Client: The target is a DUF5655 domain-containing protein from Mycobacteriaceae. Its sequence is: MTVVDDWQRTCSEFRIEEIWTGVFASGFGEVGDGRSFSFHTEQHRLVVDIYRPRLAGPVPHDEDVVARGSRHLFEIDVTDERSLAAAVRDVVSGLTR

The starting binder is this nanobody: QVQLVESGGGSVQAGGSLRLSCAASGQTSRINNFGWFRQAPGKEREGVAALSARYGATYYADSVKGRFTVSLDNAKNTVYLQMNSLKPEDTALYYCAANLFWPHLSLREERYNYWGQGTQVTVSA

Computed backbone of the complex, before any changes:
């Protein structure tokens, strides 16, 4: 029984739960410290919201945002999942330390 | 990709009720949130109500809480705004909006990708 190591490695780590590529790219995930995040494209920027831990319901609201950041999409290929995910990770990392 | 068409606007006296409809068509299975917005002449457009298509959760501006109700009929891909106890201050062009953005339920217009043309609501004193 070696499944325990996989559980311990994946708990409390950054991950993207859902990701949609394209002109209206969007998605959400977990920071790794109990906070969740979402991202979307808005004009020519990638926007990320970080939400407070322990949300009251299944969907965060405007009042749940504890940090917000963005970056220009100039050199990000939003049709490529890996490019988008890397950009999201960078923005989240900058917002959370 | 997604088209939104509002209907149900009209004129009513203060204290009255109206129900707005917004029929969605196109790639509707990708819609995460619907929103209702309004714009009075000479003012900025403001969020009124939002609904999560996935969870059914709702979110209202303070100015309409208890008077307006947003709902969704998934079978018809139609979102409704029931407006009760209408006031002259509710007079505006009302817009339906949708986004593919998940999971944030918002009243900020920059979070919505698709917009209808609007339907006029006029409330006389």
């Amino acid at each position: 029984m070696t499944v325990v190591d996989d559980w311990q490695r994946t708990c409390s780590e950054f991950r993207i739960e859902e990701i949609w590529t394209g002109v209206f790219a969007s998605g959400f995930g977990e920071v790794g410290d109990g906070r969740s995040f979402s991202f979307h494209t808005e004009q020519h920027r990638l926007v990320v919201d970080i939400y407070r831990p322990r949300l009251a319901g299944p969907v965060p609201h405007d009042e749940d945002v504890v940090a917000r950041g963005s970056r220009h999409l100039f050199e990000i290929d939003v049709t490529d999942e890996r490019s988008l995910a890397a950009a999201v990770r960078d923005v989240v990392s900058g917002l959370t330390r | 990709q997604v088209q939104l068409v509002e209907s149900g606007g009209g004129s009513v006296q203060a204290g009255g009720s109206l129900r707005l409809s917004c029929a969605a068509s196109g790639q509707t299975s990708r819609i995460n949130n619907f929103g209702w917005f309004r714009q009075a002449p000479g003012k900025e457009r403001e969020g009124v109500a939002a609904l999560s298509a996935r969870y059914g959760a709702t979110y209202y501006a303070d100015s309409v809480k208890g008077r307006f109700t947003v709902s969704l009929d998934n079978a018809k891909n139609t979102v409704y705004l029931q407006m009760n106890s209408l006031k002259p201050e509710d007079t505006a062009l009302y817009y339906c909006a949708a986004n593919l953005f998940w999971p944030h339920l918002s009243l900020r217009e920059e979070r919505y990708n698709y917009w209808g043309q609007g339907t006029q609501v006029t409330v006389s004193a």

Where does it sit?

Consultant: It covers target strands bearing Trp20, Phe28, His40 and Tyr51, and a neighbouring stretch from Pro58 to Glu63 that runs from loop into helix. The binder's CDR3 loop makes most of the contacts. Numbering is sequential along each chain and follows no antibody scheme. Every structure and outcome here is computed rather than measured.

Client: What does Pro103→Phe do in the binder's CDR3?

Consultant: It is predicted to bind more tightly. Proline rests against target Phe28 and Pro60; phenylalanine keeps both and reaches Ser38 and Tyr51, probably filling this largely nonpolar patch better. Other contacts shift too, with binder Trp102 leaving target Phe28. This variant becomes the incumbent, the best design so far and the base for further mutations.

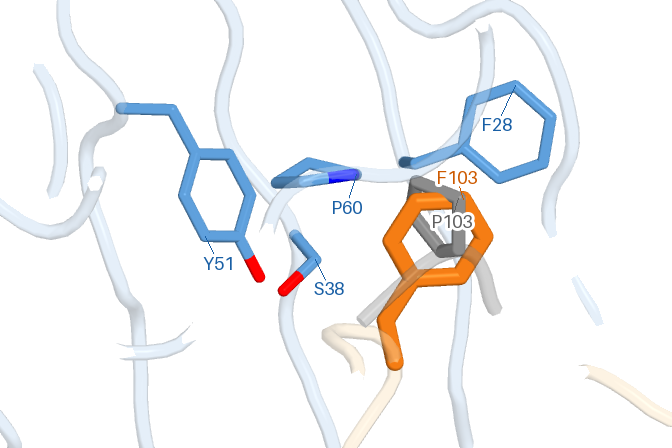
Pro103→Phe beside target Phe28, Ser38, Tyr51 and Pro60, with the old side chain gray, the new one orange and target residues blue. Dashes in these pictures mark polar contacts in a single prediction; only those that persist from model to model count as bonds in the text.

Client: And Trp102→Tyr, next door?

Consultant: This is expected to enhance affinity, and it is kept. Tryptophan touches target His40 and Val47. Tyrosine stays on His40, gives up Val47 and hydrogen-bonds to Glu42. A smaller ring may suit this polar surface, though the new bond's own contribution is unclear.

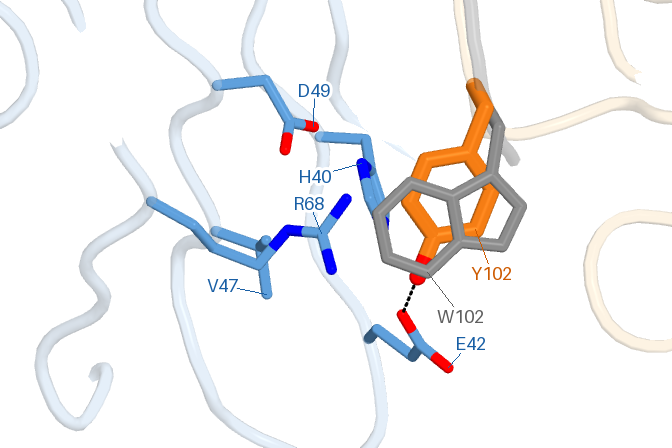
Trp102→Tyr near target His40, Glu42 and Val47.

Client: What about Ala53→Val in CDR2?

Consultant: Predicted binding is about the same, so alanine stays. Neither side chain makes a lasting contact with the target.

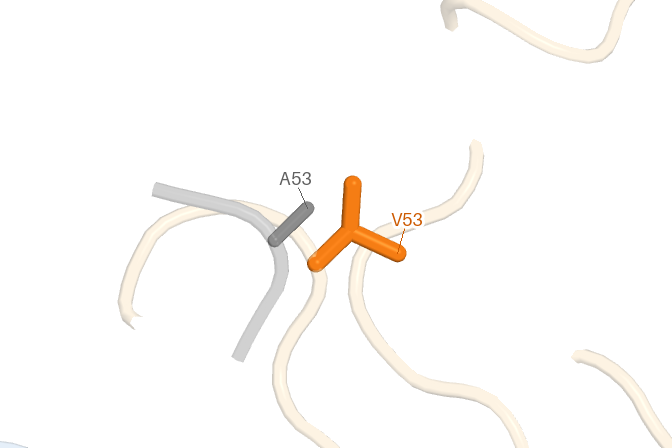
Ala53→Val, with no target residue near enough to draw.

Client: How does Phe103→Ile fare?

Consultant: It is inferior by the score. Isoleucine touches target Gly27 and Ser38 but loses Phe28 and Pro60, and binder Arg54 loses its salt bridge to target Glu18. A shorter, branched side chain apparently cannot cover what the flat ring does, however hydrophobic it is.

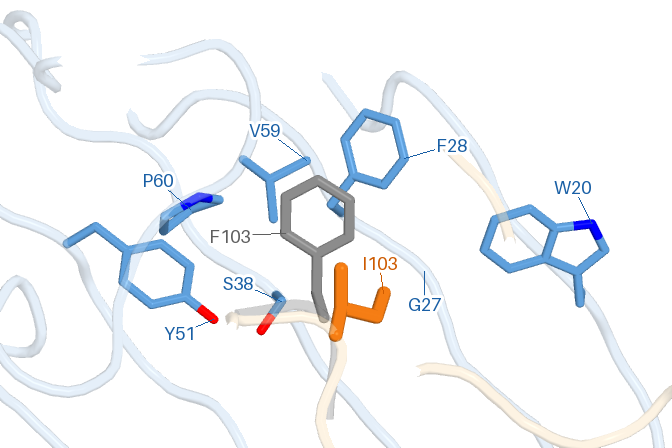
Phe103→Ile among target Gly27, Phe28, Ser38 and Pro60.

Client: Suppose Ala57→Ser in CDR2 comes with Phe101→Lys in CDR3.

Consultant: The pair is level with the incumbent by the score and is not adopted. Serine meets target Val59 as alanine does. Lysine keeps phenylalanine's contact with target His40 and also lies against Glu42.

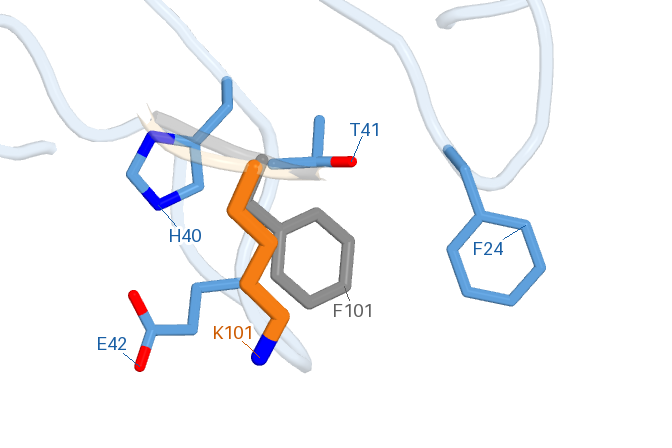
Phe101→Lys near target His40 and Glu42.

Client: What of Arg54→Glu together with His104→Lys?

Consultant: That variant is far inferior by the score. In the incumbent, binder Arg54 pairs with target Glu18 and touches Trp20, while binder His104 nestles among several target residues and hydrogen-bonds to Tyr51 and Asp62. The variant cannot be placed reliably, so its contacts are unknown. Charge repulsion at Glu18 and loss of the histidine's fit are both plausible causes.

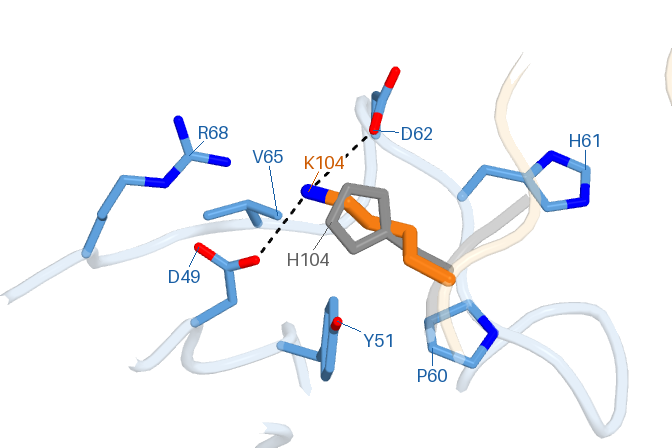
His104→Lys with target Tyr51, Pro60, His61 and Asp62.

Client: And Asn33→Ser in CDR1, combined with Phe101→Lys?

Consultant: Tighter binding is predicted, and both mutations enter the incumbent. Where phenylalanine only leans on target His40, lysine adds a backbone hydrogen bond to it and a salt bridge to Glu42. Binder Phe103 also regains target Tyr51, a contact lost when Tyr102 came in. Position 33 has no stable contact either way. Since the same lysine brings no gain alongside Ser57, Ser33 may help indirectly, but neither mutation can take sole credit.

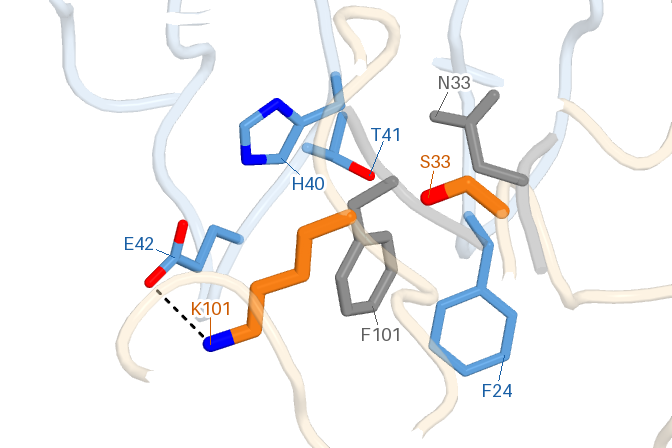
Phe101→Lys and Asn33→Ser, with target Phe24, His40 and Glu42.

Client: What happens with Arg30→Asn plus Tyr102→Asn?

Consultant: Together they are expected to reduce affinity. Position 30 lets go of target Phe24, and Asn102 only grazes target His40, Asp49 and Arg68, whereas tyrosine sits against His40. Either loss of packing could be responsible.

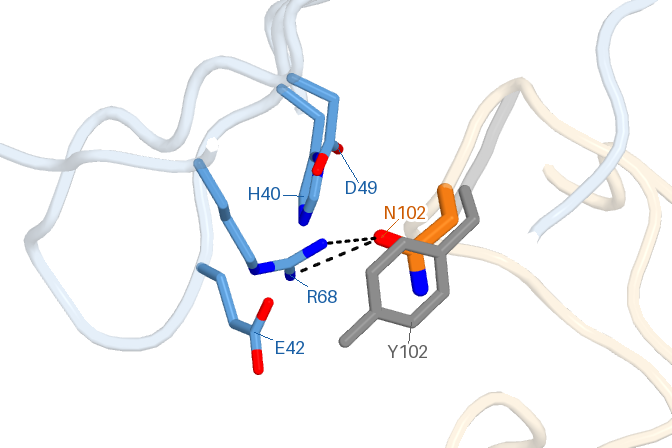
Tyr102→Asn near target His40, Asp49 and Arg68.

Client: How about Arg30→Lys with Tyr55→Phe?

Consultant: The score is essentially unchanged, and the incumbent stands. Lysine only brushes target Phe24, which arginine lies against. Phe55 keeps tyrosine's contact with target Val59 and adds Phe28.

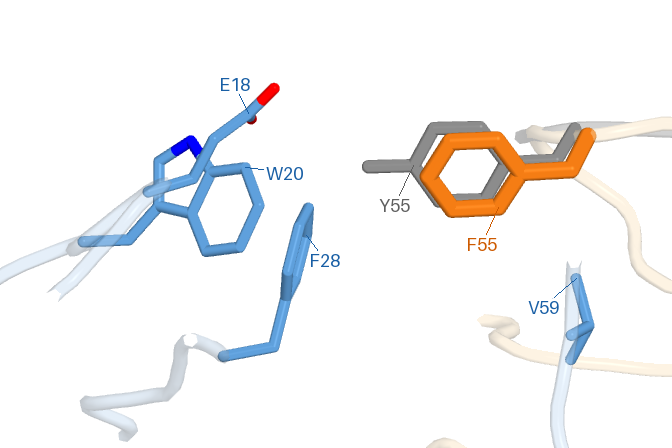
Tyr55→Phe beside target Phe28 and Val59.

Client: What does Lys101→Tyr do?

Consultant: It leaves expected affinity much as it is, so lysine remains. Tyrosine retains the backbone hydrogen bond to target His40 and the packing against His40 and Glu42. Only the salt bridge goes, which suggests that a positive charge is dispensable here.

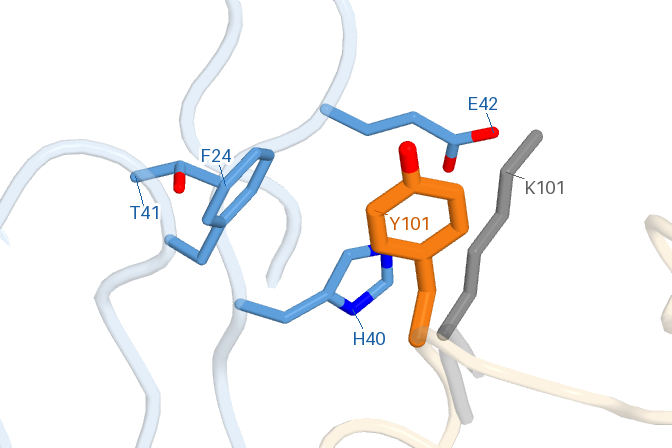
Lys101→Tyr next to target His40 and Glu42.

Client: And Ser106→Arg in CDR3?

Consultant: It is predicted to bind far more weakly. Serine hydrogen-bonds to target Asp62. Arginine forms a salt bridge there, but binder Tyr59 loses target Glu63, and binder Lys101 loses its packing against target Glu42. The long side chain probably displaces the binder, at a cost that the charge pair and a few new contacts elsewhere do not repay.

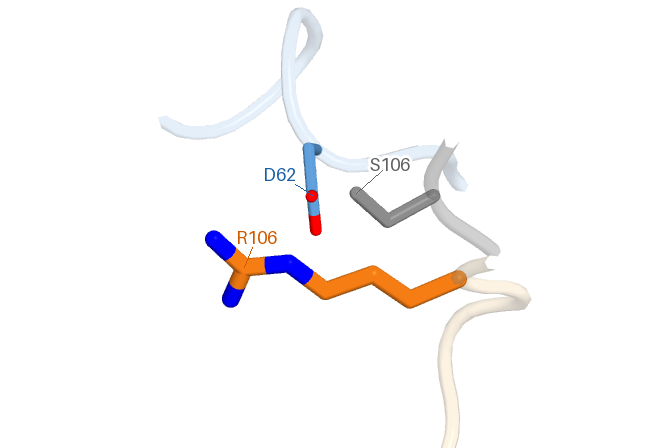
Ser106→Arg beside target Asp62.

Client: What about Tyr55→Phe alone?

Consultant: It roughly ties with the incumbent by the score and is not kept. Again the ring stays on target Val59 and gains Phe28, so neither that contact nor the hydroxyl seems decisive.

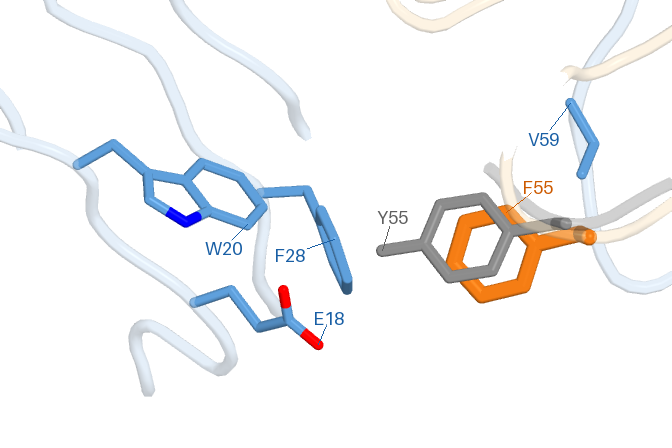
Tyr55→Phe with target Trp20, Phe28 and Val59.

Client: And Arg54→Asn?

Consultant: Little change in affinity is expected, and arginine stays. Asparagine gives up the contact with target Trp20 and makes no steady replacement. In this incumbent, Arg54 already lacks its salt bridge to target Glu18 and seems to contribute little.

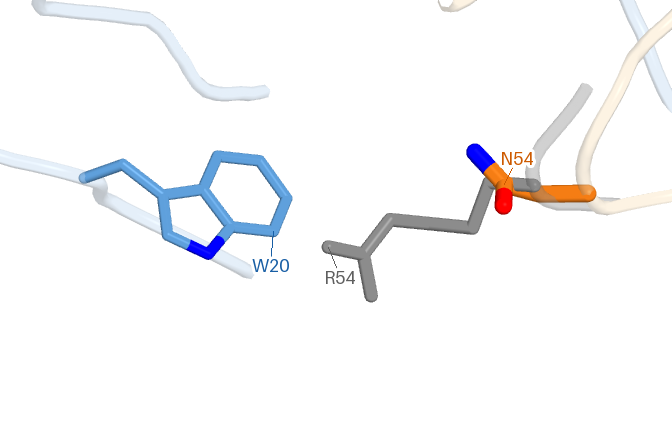
Arg54→Asn near target Trp20.

Client: How does Ser106→Phe compare?

Consultant: Weaker binding is predicted. Phenylalanine still touches target Asp62 but cannot supply serine's hydrogen bond, and binder Phe103 slips off target Tyr51. Taken with the arginine variant, this suggests that the position needs a small polar side chain.

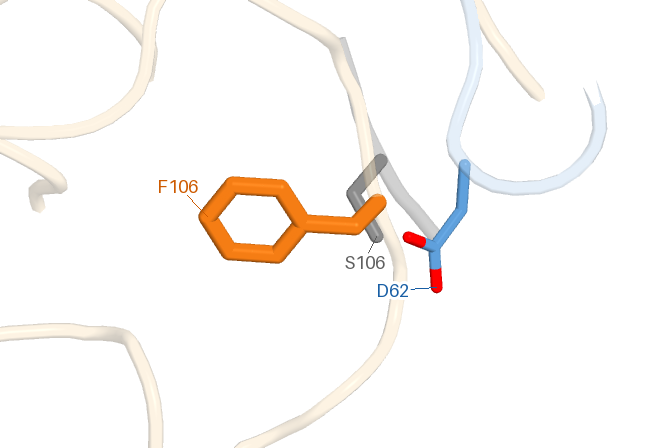
Ser106→Phe beside target Asp62.

Client: What follows from His104→Tyr?

Consultant: It is expected to reduce affinity sharply. Tyrosine keeps the same packing partners but trades the hydrogen bonds to target Tyr51 and Asp62 for one to Arg68. Binder Arg111 also loses its salt bridge to target Asp62. Histidine's compact ring can both donate and accept hydrogen bonds, and its geometry seems to suit this site in a way that tyrosine's distant hydroxyl does not.

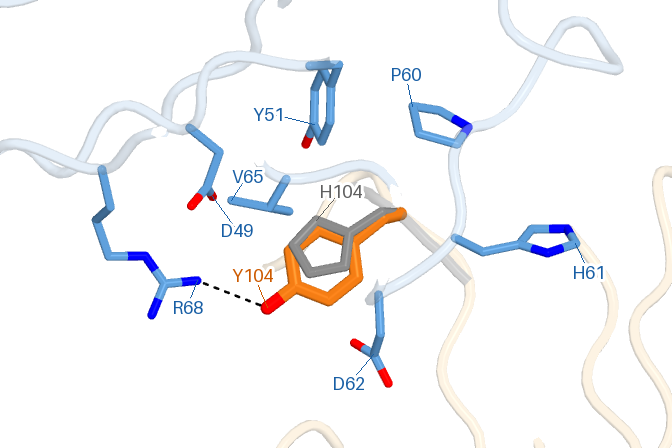
His104→Tyr among target Tyr51, Asp62 and Arg68.

Client: What about Arg30→Val with Leu105→Tyr?

Consultant: By the score, this variant is inferior. Valine loses target Phe24. Tyr105 preserves leucine's backbone hydrogen bonds to target Pro60 and Asp62 and extends its packing from His61 to Val59 and Pro60. However, binder Ala57 leaves target Val59, and binder Tyr59 leaves target Glu63. The ring may crowd CDR2, but the two mutations' effects cannot be separated.

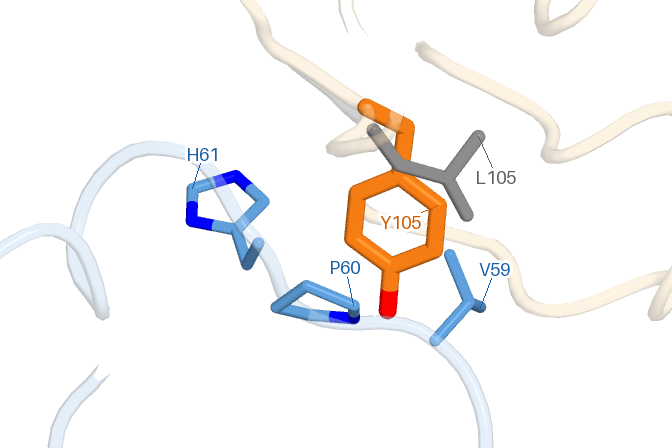
Leu105→Tyr against target Val59, Pro60 and His61.

Client: And Phe103→Pro, restoring the starting residue?

Consultant: Binding is predicted to be much weaker. Proline touches target Phe28, Ser38 and His40 but misses Tyr51 and Pro60, and binder Lys101 and His104 both lose some packing. This supports the idea that the phenyl ring seats the surrounding loop.

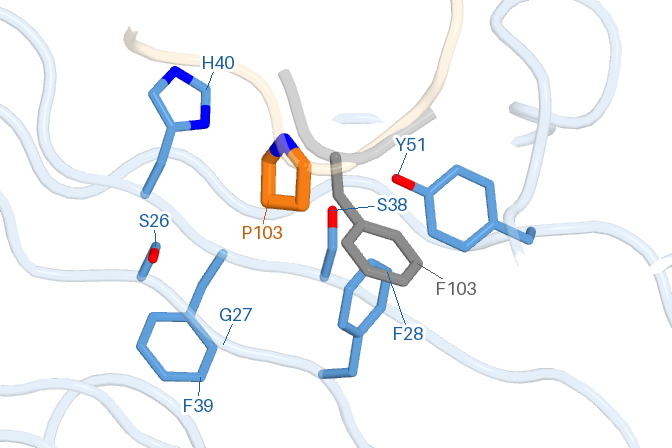
Phe103→Pro near target Phe28, Ser38, His40 and Tyr51.

Client: How do Tyr59→Leu and Tyr102→Phe do together?

Consultant: They are about neutral for predicted affinity, and the incumbent holds. Leu59 keeps target His61 but loses Glu63, hydrogen bond included. Phe102 lies on target His40 just as tyrosine does; in this incumbent, the tyrosine no longer bonds to target Glu42. Neither hydroxyl appears essential.

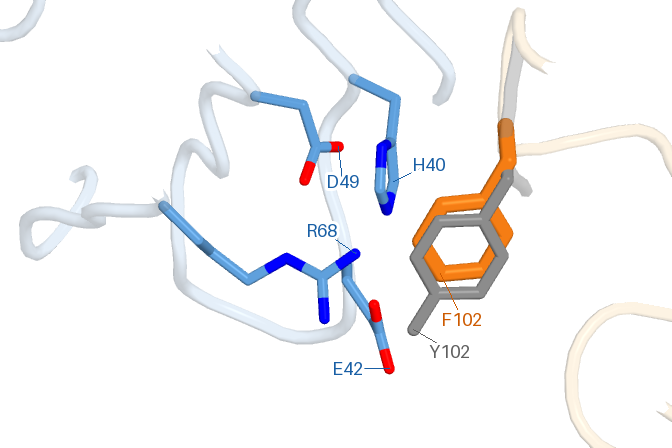
Tyr102→Phe near target His40 and Glu42.

Client: And Ala57→Trp with Phe103→Leu?

Consultant: A large drop in affinity is expected. Tryptophan extends alanine's contact with target Val59 to Gly57 and Pro58. Leucine keeps target Phe28 and Ser38 and adds Gly27, but loses Tyr51 and Pro60. That resembles the other replacements of Phe103, although tryptophan's bulk may contribute.

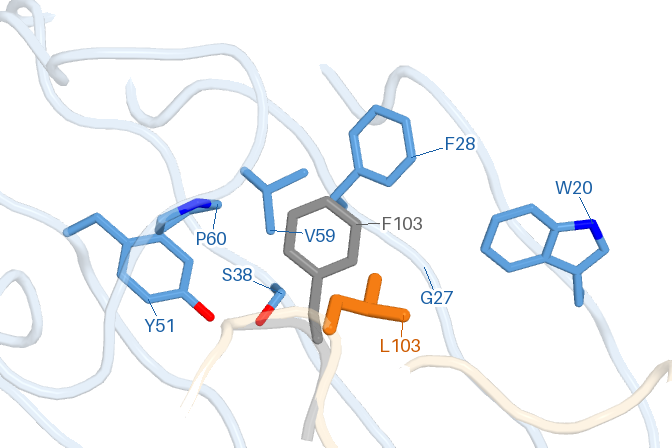
Phe103→Leu among target Gly27, Phe28, Ser38, Tyr51 and Pro60.

Client: Which design is best overall?

Consultant: The one carrying Asn33→Ser, Phe101→Lys, Trp102→Tyr and Pro103→Phe. It is far superior to the start by the score, and its interface is predicted with confidence. Its sequence is: QVQLVESGGGSVQAGGSLRLSCAASGQTSRINSFGWFRQAPGKEREGVAALSARYGATYYADSVKGRFTVSLDNAKNTVYLQMNSLKPEDTALYYCAANLKYFHLSLREERYNYWGQGTQVTVSA

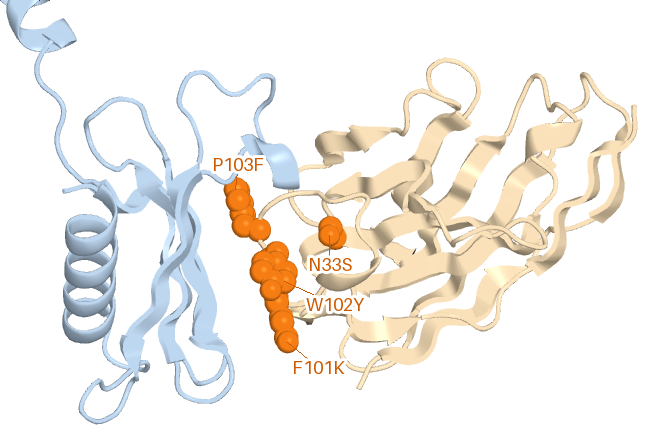
The whole final complex, with the target pale blue, the binder pale orange and side chains that differ from the start as orange spheres.

Client: So what does this target want from a binder?

Consultant: The predictions favor an interface carried by binder residues 101 to 106. They favor phenylalanine at 103, spanning target Phe28, Ser38, Tyr51 and Pro60, and histidine at 104, hydrogen-bonded to target Tyr51 and Asp62. Binder Leu105 pairs its backbone with target Pro60 and Asp62, and a small serine at 106 adds a hydrogen bond to that same aspartate.

There is more freedom near target His40. Lysine and tyrosine serve about equally at binder position 101, and a single aromatic ring appears to suit 102. In CDR2, the tolerated changes at 53, 54, 55 and 59 bring no predicted gain.

The predictions argue against aliphatic residues or proline at 103, tyrosine at 104 and bulk at 106. Lys104, Glu54, Asn102, Tyr105, Trp57 and short side chains at 30 are also suspect, though each appears only in a paired mutation. An added contact or salt bridge seems worth little if it disturbs how the rest of the binder sits.